User: The target is a bacterial nucleotidyltransferase domain-containing protein.

Target sequence: MTQNIDQHLGAILERHGAIRLALLFGSLAKGTFNRESDLDIAVGAARPLDVQEKIVLIEELAEAIGRPVDLVDLSTVGEPLLGQILSGGRRILGDDASYADLVLKHLYNQADFVPYQKRILQLRRSAWIGQ

Starting minibinder sequence: SPLEQAPQALAGFRQQVKEQRERVHREVGSEAIRAESDRFFDKALDLADDLERLVGGISDPAIVLPTVQEKLGHLARNMAAFVALALQ

Predicted starting complex, target first:
Amino acid sequence: MTQNIDQHLGAILERHGAIRLALLFGSLAKGTFNRESDLDIAVGAARPLDVQEKIVLIEELAEAIGRPVDLVDLSTVGEPLLGQILSGGRRILGDDASYADLVLKHLYNQADFVPYQKRILQLRRSAWIGQ
Amino acid sequence: SPLEQAPQALAGFRQQVKEQRERVHREVGSEAIRAESDRFFDKALDLADDLERLVGGISDPAIVLPTVQEKLGHLARNMAAFVALALQ
Repeated sequence: MTQNIDQHLGAILERHGAIRLALLFGSLAKGTFNRESDLDIAVGAARPLDVQEKIVLIEELAEAIGRPVDLVDLSTVGEPLLGQILSGGRRILGDDASYADLVLKHLYNQADFVPYQKRILQLRRSAWIGQ
Repeated sequence: SPLEQAPQALAGFRQQVKEQRERVHREVGSEAIRAESDRFFDKALDLADDLERLVGGISDPAIVLPTVQEKLGHLARNMAAFVALALQ
């Protein structure tokens, strides 16, 4: 069942030639999808999807699954949602290069160590002064 | 090979984190500094987990091996700088 839905949704997404990457997340990716669940899907193109493109895609996906669709545009998504999609989601469309670029975007977003350096310096200075 | 090099680099980095965590816990008396150090180490491991997911999620790890090695090097340098501050 899950395999068949992935192929079905992937086929819809492939008809939208601009879509280069898609991941399912939320309940469908966790295996807890039921008749009251919304479809959580993240899609990426070379450029941000405009409003009309999003509406058309949402309508086609909703018709296919018989449920409302929560569509996330990977080209504009921020943290922490991007991290949640990557850690809990599954890829249903896209080549390795597109997937790698997404993971690297997440790593770039999360590789800020300056706050840790500032906090440890503050803690050391407090210890010296209190002596 | 790239199939062996990325897992080996990740395992080496995780071992390095383990060693530096043990060192900070052994040498630093301040609970506040140890706790902040643990938050740093946990973040570093989260990023290593992301790199491992990248390698495991593609069919040809060779396309990402230089980037994985570069990112692990960056993590290791930031960890060394952080640990030096924690041990002052």

Advisor: All structures and binding outcomes here are computed predictions, with no experiments behind them.

User: Are the binder changes Asn78Ile and Leu87Gln expected to enhance or reduce affinity?

Advisor: They are expected to reduce it, so the starting design remains the reference, the best design so far. In helix 3, position 78 rests against target Phe113 before and after, while position 87 only grazes target Arg124. These contacts do not explain the loss.

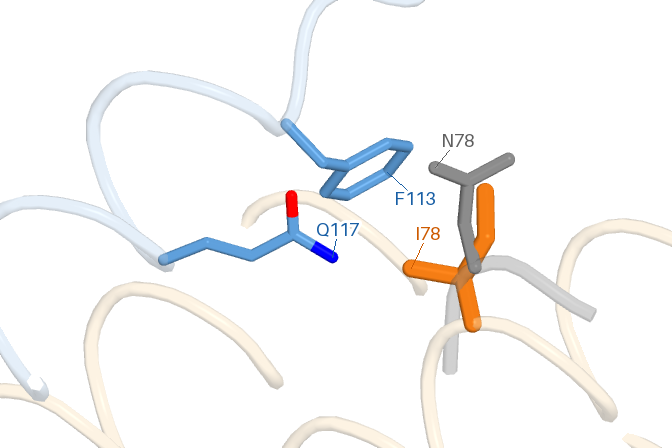
Asn78Ile with target Phe113 and Gln117, showing the old side chain in gray, the new in orange and target residues in blue. In every panel, a dashed line is a polar contact in that particular model; the discussion ignores those that don't recur across predictions.

User: How does Phe82Leu affect binding strength?

Advisor: Predicted strength is about the same, and the reference stays. Leucine keeps this helix 3 position against target Tyr116 and Ile120, so a smaller hydrophobic group seems adequate, although binder Leu85 and Ala86 lose contact with target Ile120.

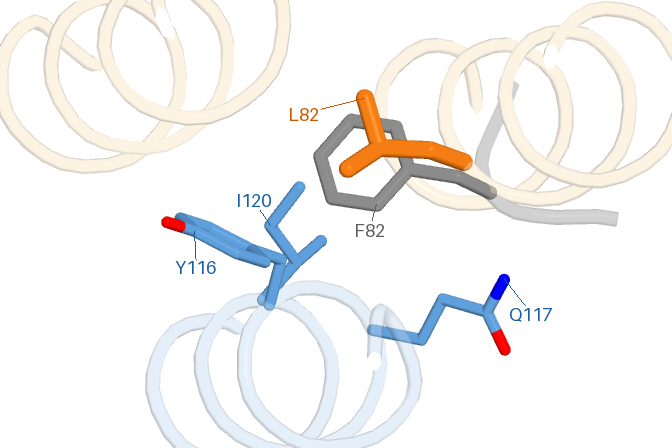
Phe82Leu with target Tyr116, Gln117 and Ile120.

User: Gain, loss or no change from Ala44Leu with Val64Thr?

Advisor: A predicted gain, and this variant becomes the reference. In helix 2, Ala44 has no stable target contact, whereas leucine reaches target Phe113. In helix 3, threonine gives up valine's faint touch on target Ala100. Better burial of the aromatic ring is a plausible cause, but neither change is tested alone.

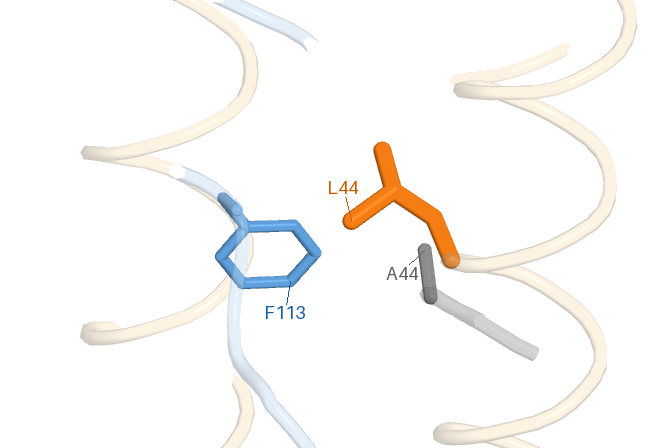
Ala44Leu with target Phe113.

User: Does Lys71Trp with Asn78Met sacrifice binding strength?

Advisor: Yes, predicted strength falls, and neither helix 3 change is kept. Lys71 lies against target Leu107 and hydrogen-bonds to its backbone; tryptophan loses that bond but spreads onto target Tyr108 and Ala111. Position 78 still meets target Phe113. Elsewhere, binder Leu54 and Gly57 lose backbone hydrogen bonds to target Tyr99 and Arg91. Either change could be responsible.

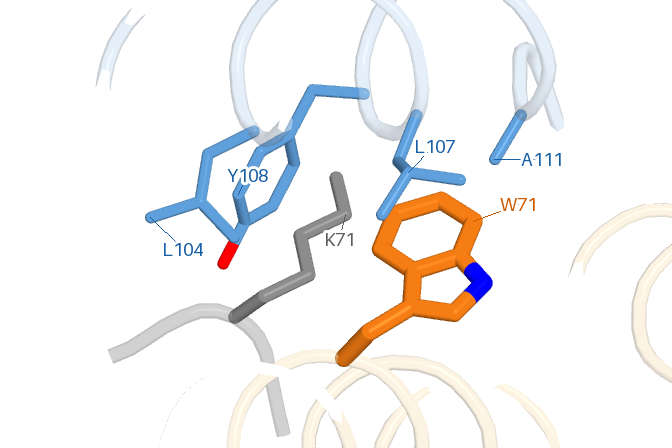
Lys71Trp with target Leu104, Leu107, Tyr108 and Ala111.

User: Is Gly57Pro expected to raise or lower affinity?

Advisor: It is expected to raise it, and Pro57 joins the reference. In the loop between helices 2 and 3, proline retains glycine's backbone hydrogen bond to target Arg91 and adds packing against target Tyr99. Binder Arg53 also gains a hydrogen bond to target Ser87. The ring may help both by supplying nonpolar surface and by stiffening the loop.

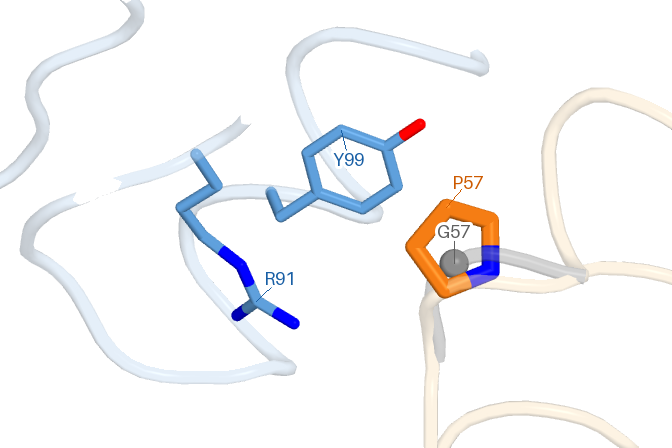
Gly57Pro with target Arg91 and Tyr99.

User: What is the impact of Thr67Phe with Glu70Asp?

Advisor: Predicted binding strength decreases, so both helix 3 changes are dropped. Phenylalanine extends threonine's contacts with target Ala100 and Leu104 to Val103 and Leu107, while the shorter Asp70 no longer brushes target Leu104. However, binder Arg53 and Lys71 lose their hydrogen bonds to the target, and binder His74 leaves target Tyr108. The bulky ring may displace its neighbours, though its effect is not isolated.

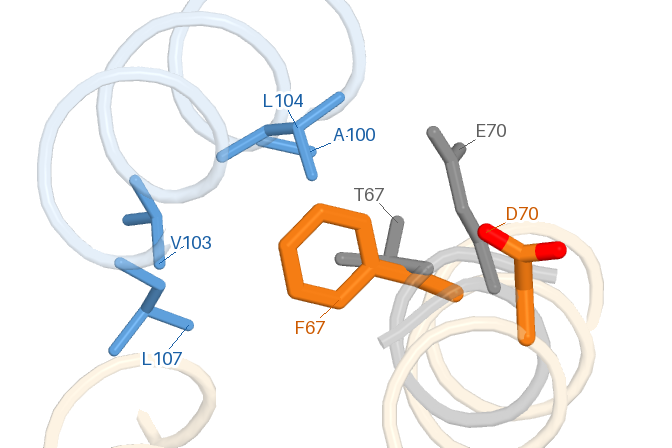
Thr67Phe and Glu70Asp with target Ala100, Val103, Leu104 and Leu107.

User: Is Lys43Thr a gain, a loss or neither?

Advisor: A large predicted loss, so Lys43 stays. From helix 2, lysine lies along target Tyr116 and hydrogen-bonds to the backbone of target Gln110. Threonine keeps the tyrosine contact and even hydrogen-bonds to it, but the backbone bond disappears, as does binder Leu47's packing on target Gln110. The position probably needs lysine's reach, and perhaps its charge.

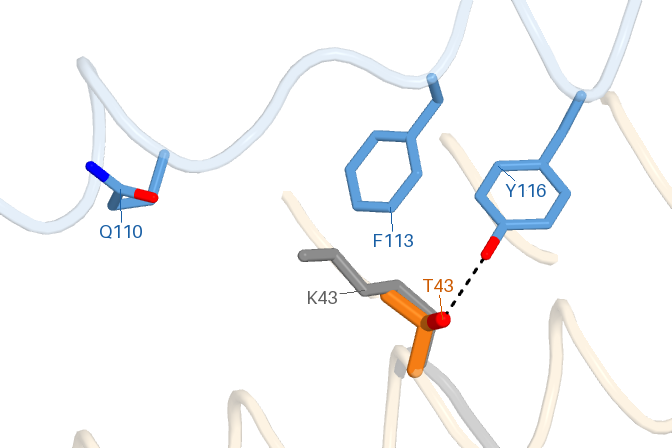
Lys43Thr with target Gln110, Phe113 and Tyr116.

User: Do Phe40Val and Asp50Val together cost binding strength?

Advisor: Yes, predicted strength falls sharply, and the reference stands. Both are in helix 2. Val40 still touches target Phe113 and Tyr116, but offers much less surface than phenylalanine. Val50 settles against target His106 and Leu107, where aspartate only skims the leucine. Binder Arg53 and Leu54 also lose hydrogen bonds to the target. Lost aromatic packing is a plausible cause, but Val50 may share the blame.

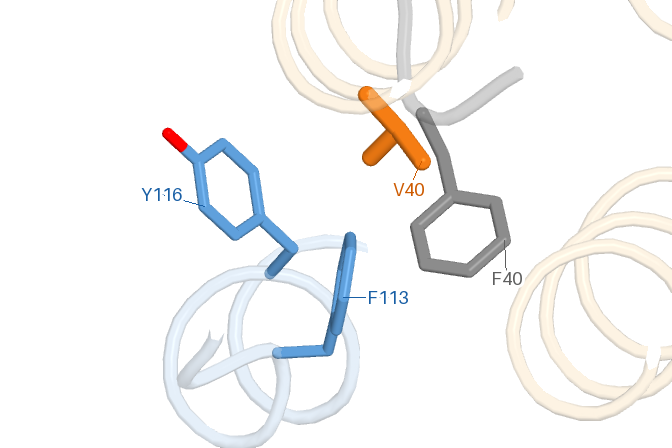
Phe40Val with target Phe113 and Tyr116.

User: Is Lys71Phe expected to be affinity-enhancing or affinity-reducing?

Advisor: It is expected to be enhancing, making this variant the reference. Phenylalanine trades lysine's hydrogen bond to the target backbone for broader packing across target Leu107, Tyr108 and Ala111, a largely nonpolar patch that seems to suit a ring. Tryptophan reaches the same residues, so that variant's loss may come from its extra bulk or from the accompanying Asn78Met.

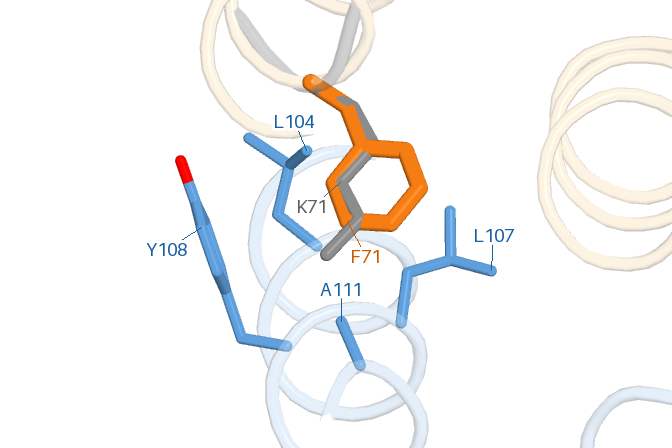
Lys71Phe with target Leu104, Leu107, Tyr108 and Ala111.

User: Identify the impact of Val55Leu with Ile63Val.

Advisor: Predicted strength is essentially unaffected, and neither is kept. In helix 2, Leu55 firms up a marginal contact with target Val103. In helix 3, Val63 preserves isoleucine's contacts with target Asp96 and Ala97. Losses elsewhere, including binder Ser59's side-chain hydrogen bond to target Asp96, may offset the added packing.

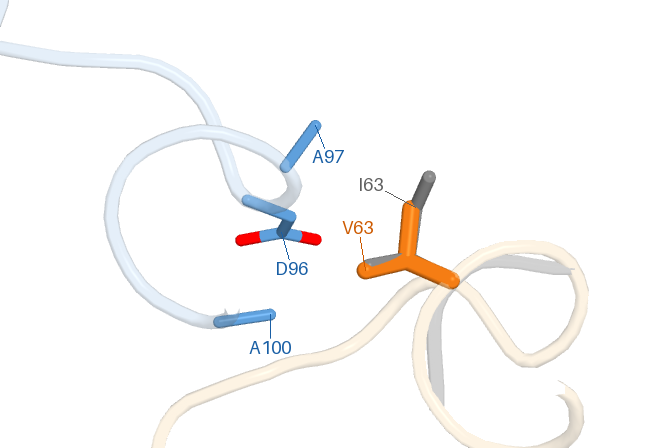
Ile63Val with target Asp96, Ala97 and Ala100.

User: Gain, loss or no change from Asp46Arg with His74Tyr?

Advisor: No real change is predicted, so the reference holds. Position 46 in helix 2 goes from no lasting contact to grazing target Tyr116. In helix 3, tyrosine keeps histidine's contact with target Tyr108, adds target Ala111 and Phe113, and hydrogen-bonds to the alanine's backbone. The contacts do not reveal why these additions bring no benefit.

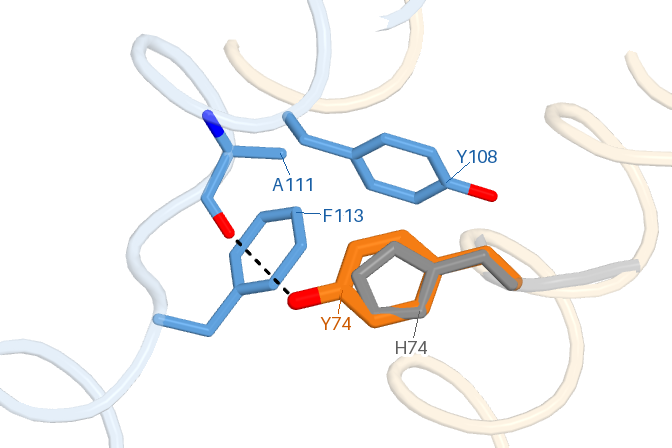
His74Tyr with target Tyr108, Ala111 and Phe113.

User: Does Lys43Arg with Ala86Ile sacrifice binding strength?

Advisor: No, predicted strength is preserved, though the variant is not adopted. Arginine reproduces lysine's bond to the target Gln110 backbone and its packing on target Tyr116, supporting the idea that a long, positive donor fits here. In helix 3, Ile86 keeps alanine's contact with target Ile120 and its backbone bond to target Arg124.

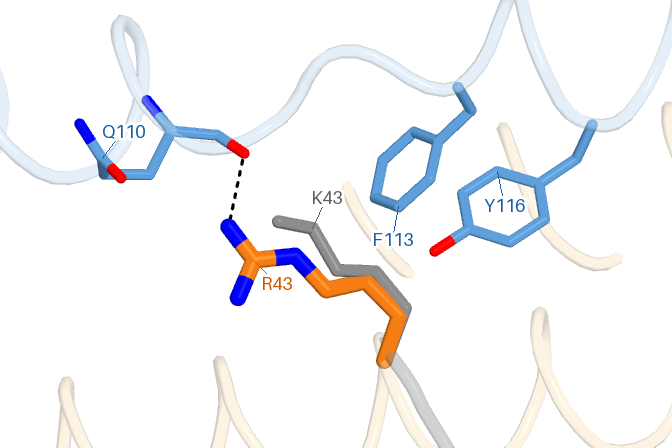
Lys43Arg with target Gln110, Phe113 and Tyr116.

User: Should Glu70Ala with Gln88Val enhance or reduce affinity?

Advisor: It is expected to do neither, leaving the reference as it is. Ala70 cannot make glutamate's hydrogen bond to target Tyr108, and Val88, at the binder's end, loses a slight touch on target Arg124. Neither interaction appears essential, perhaps because water readily replaces such polar partners.

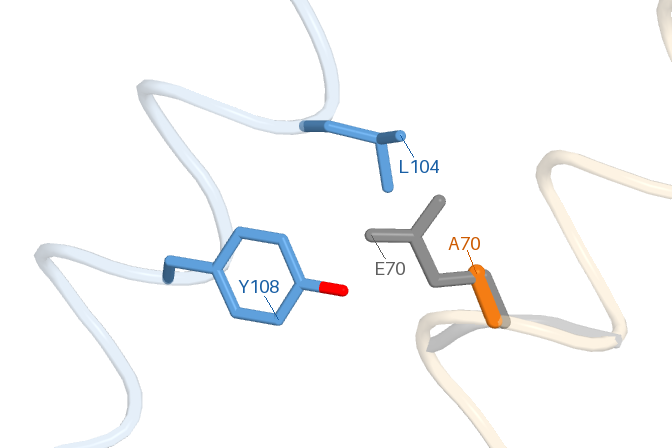
Glu70Ala with target Leu104 and Tyr108.

User: What does Ile33Asp do to binding strength?

Advisor: Computed strength stays about level, and Ile33 is retained. This helix 2 isoleucine lies against target Ile120, Leu123 and Arg124. Aspartate keeps the first contact, loses the second and forms a salt bridge with the arginine, which may compensate for the reduced hydrophobic packing.

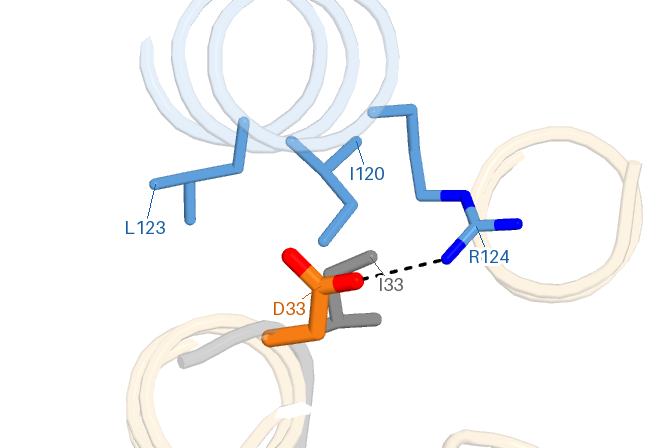
Ile33Asp with target Ile120, Leu123 and Arg124.

User: Do Ile58Arg and Asn78Ser bring a gain, a loss or no change?

Advisor: A large predicted loss, and both are discarded. Loop residue Ile58 nestles against target Asp96, Tyr99 and Ala100, whereas arginine finds no stable contact. Binder Leu54 and Pro57 also lose their backbone bonds to target Tyr99 and Arg91, while Ser78 still touches target Phe113. A long, charged side chain may unseat the loop, but every variant altering Asn78 fares worse, so serine could contribute.

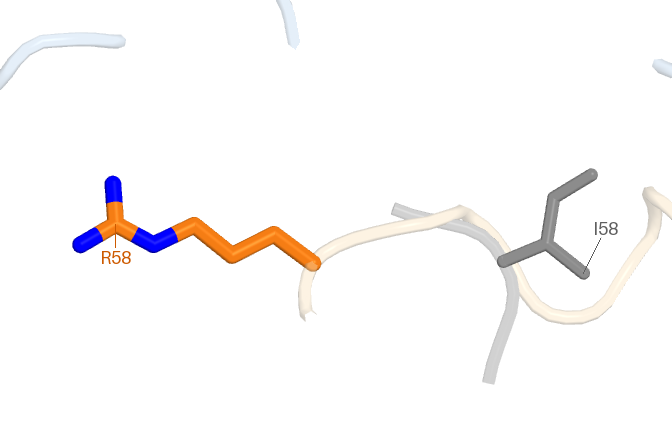
Ile58Arg, with the old binder laid onto the new pose and no target residue near enough to draw.

User: Is any binding strength given up with Asp60Asn?

Advisor: No, modelled strength is preserved, and the reference is unchanged. This loop residue hydrogen-bonds to target Asp96 through its own backbone in both cases, which probably explains why the side chain's charge matters little.

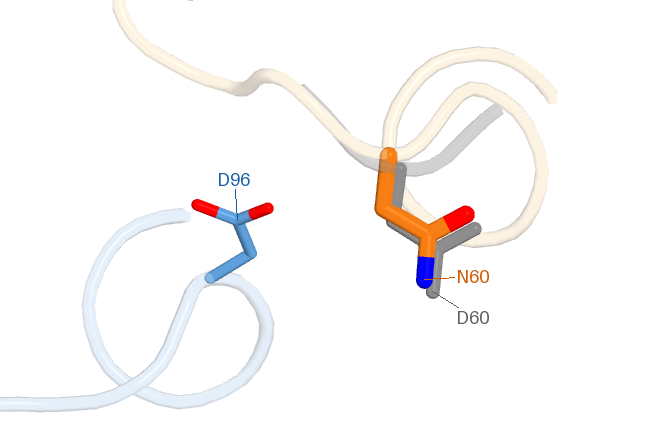
Asp60Asn with target Asp96.

User: Is Arg39Lys with Leu44Pro expected to enhance or reduce affinity?

Advisor: Neither effect is expected, and these helix 2 changes are not kept. Arg39 sits near the like-charged target Arg119; lysine avoids that pairing and just brushes target Tyr116. Pro44 loses most of leucine's contact with target Phe113, and binder Leu47 also leaves that ring. Reduced repulsion might balance the lost packing, though proline usually strains a helix and the contacts do not show why it is tolerated.

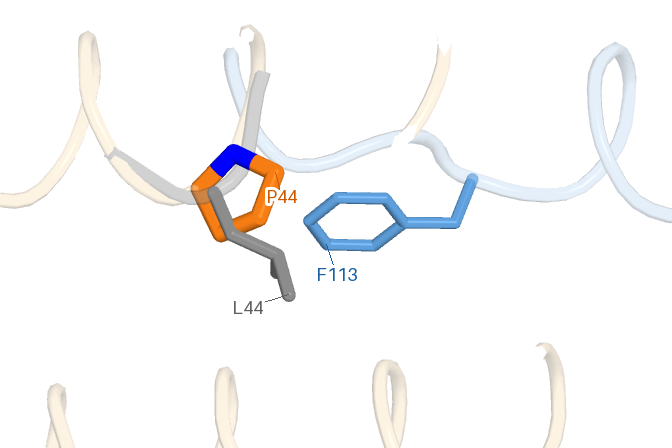
Leu44Pro with target Phe113.

User: Which design is best overall?

Advisor: The reference carrying Ala44Leu, Gly57Pro, Val64Thr and Lys71Phe. It is predicted to bind far better than the start, and its interface is modelled with confidence.

Final sequence: SPLEQAPQALAGFRQQVKEQRERVHREVGSEAIRAESDRFFDKLLDLADDLERLVGPISDPAITLPTVQEFLGHLARNMAAFVALALQ

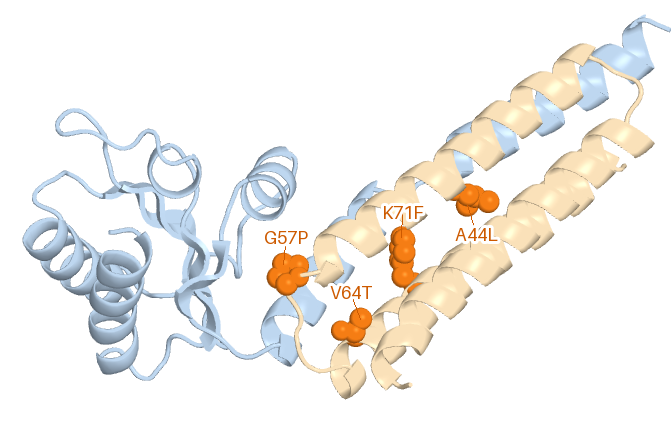
The final complex, with the target in pale blue, the binder in pale orange and side chains that differ from the start as orange spheres.

User: What does this target want from a binder?

Advisor: The predictions favor two helices laying hydrophobic side chains along the target's helical surface. Binder Phe40, Leu44, Leu47 and Leu75 gather around target Phe113, while binder Ile33, Phe82 and Leu85 cover target Ile120. That second patch is fairly forgiving, accepting leucine at binder position 82 or aspartate at 33.

The clearest preferences come from single changes to the binder: phenylalanine at 71 against target Leu107, Tyr108 and Ala111; proline at 57 against target Tyr99; and a long donor at 43 to reach the target Gln110 backbone, with arginine apparently serving as well as lysine. Paired changes suggest, less firmly, keeping the binder's aromatic Phe40, hydrophobic Ile58, small Thr67 and polar Asn78.

The predictions argue against shortening binder residue 43 or disturbing the backbone bonds that hold the loop region to target Arg91 and Tyr99. They also give no automatic reward for extra contacts, and favor added packing that leaves the neighbouring interactions intact.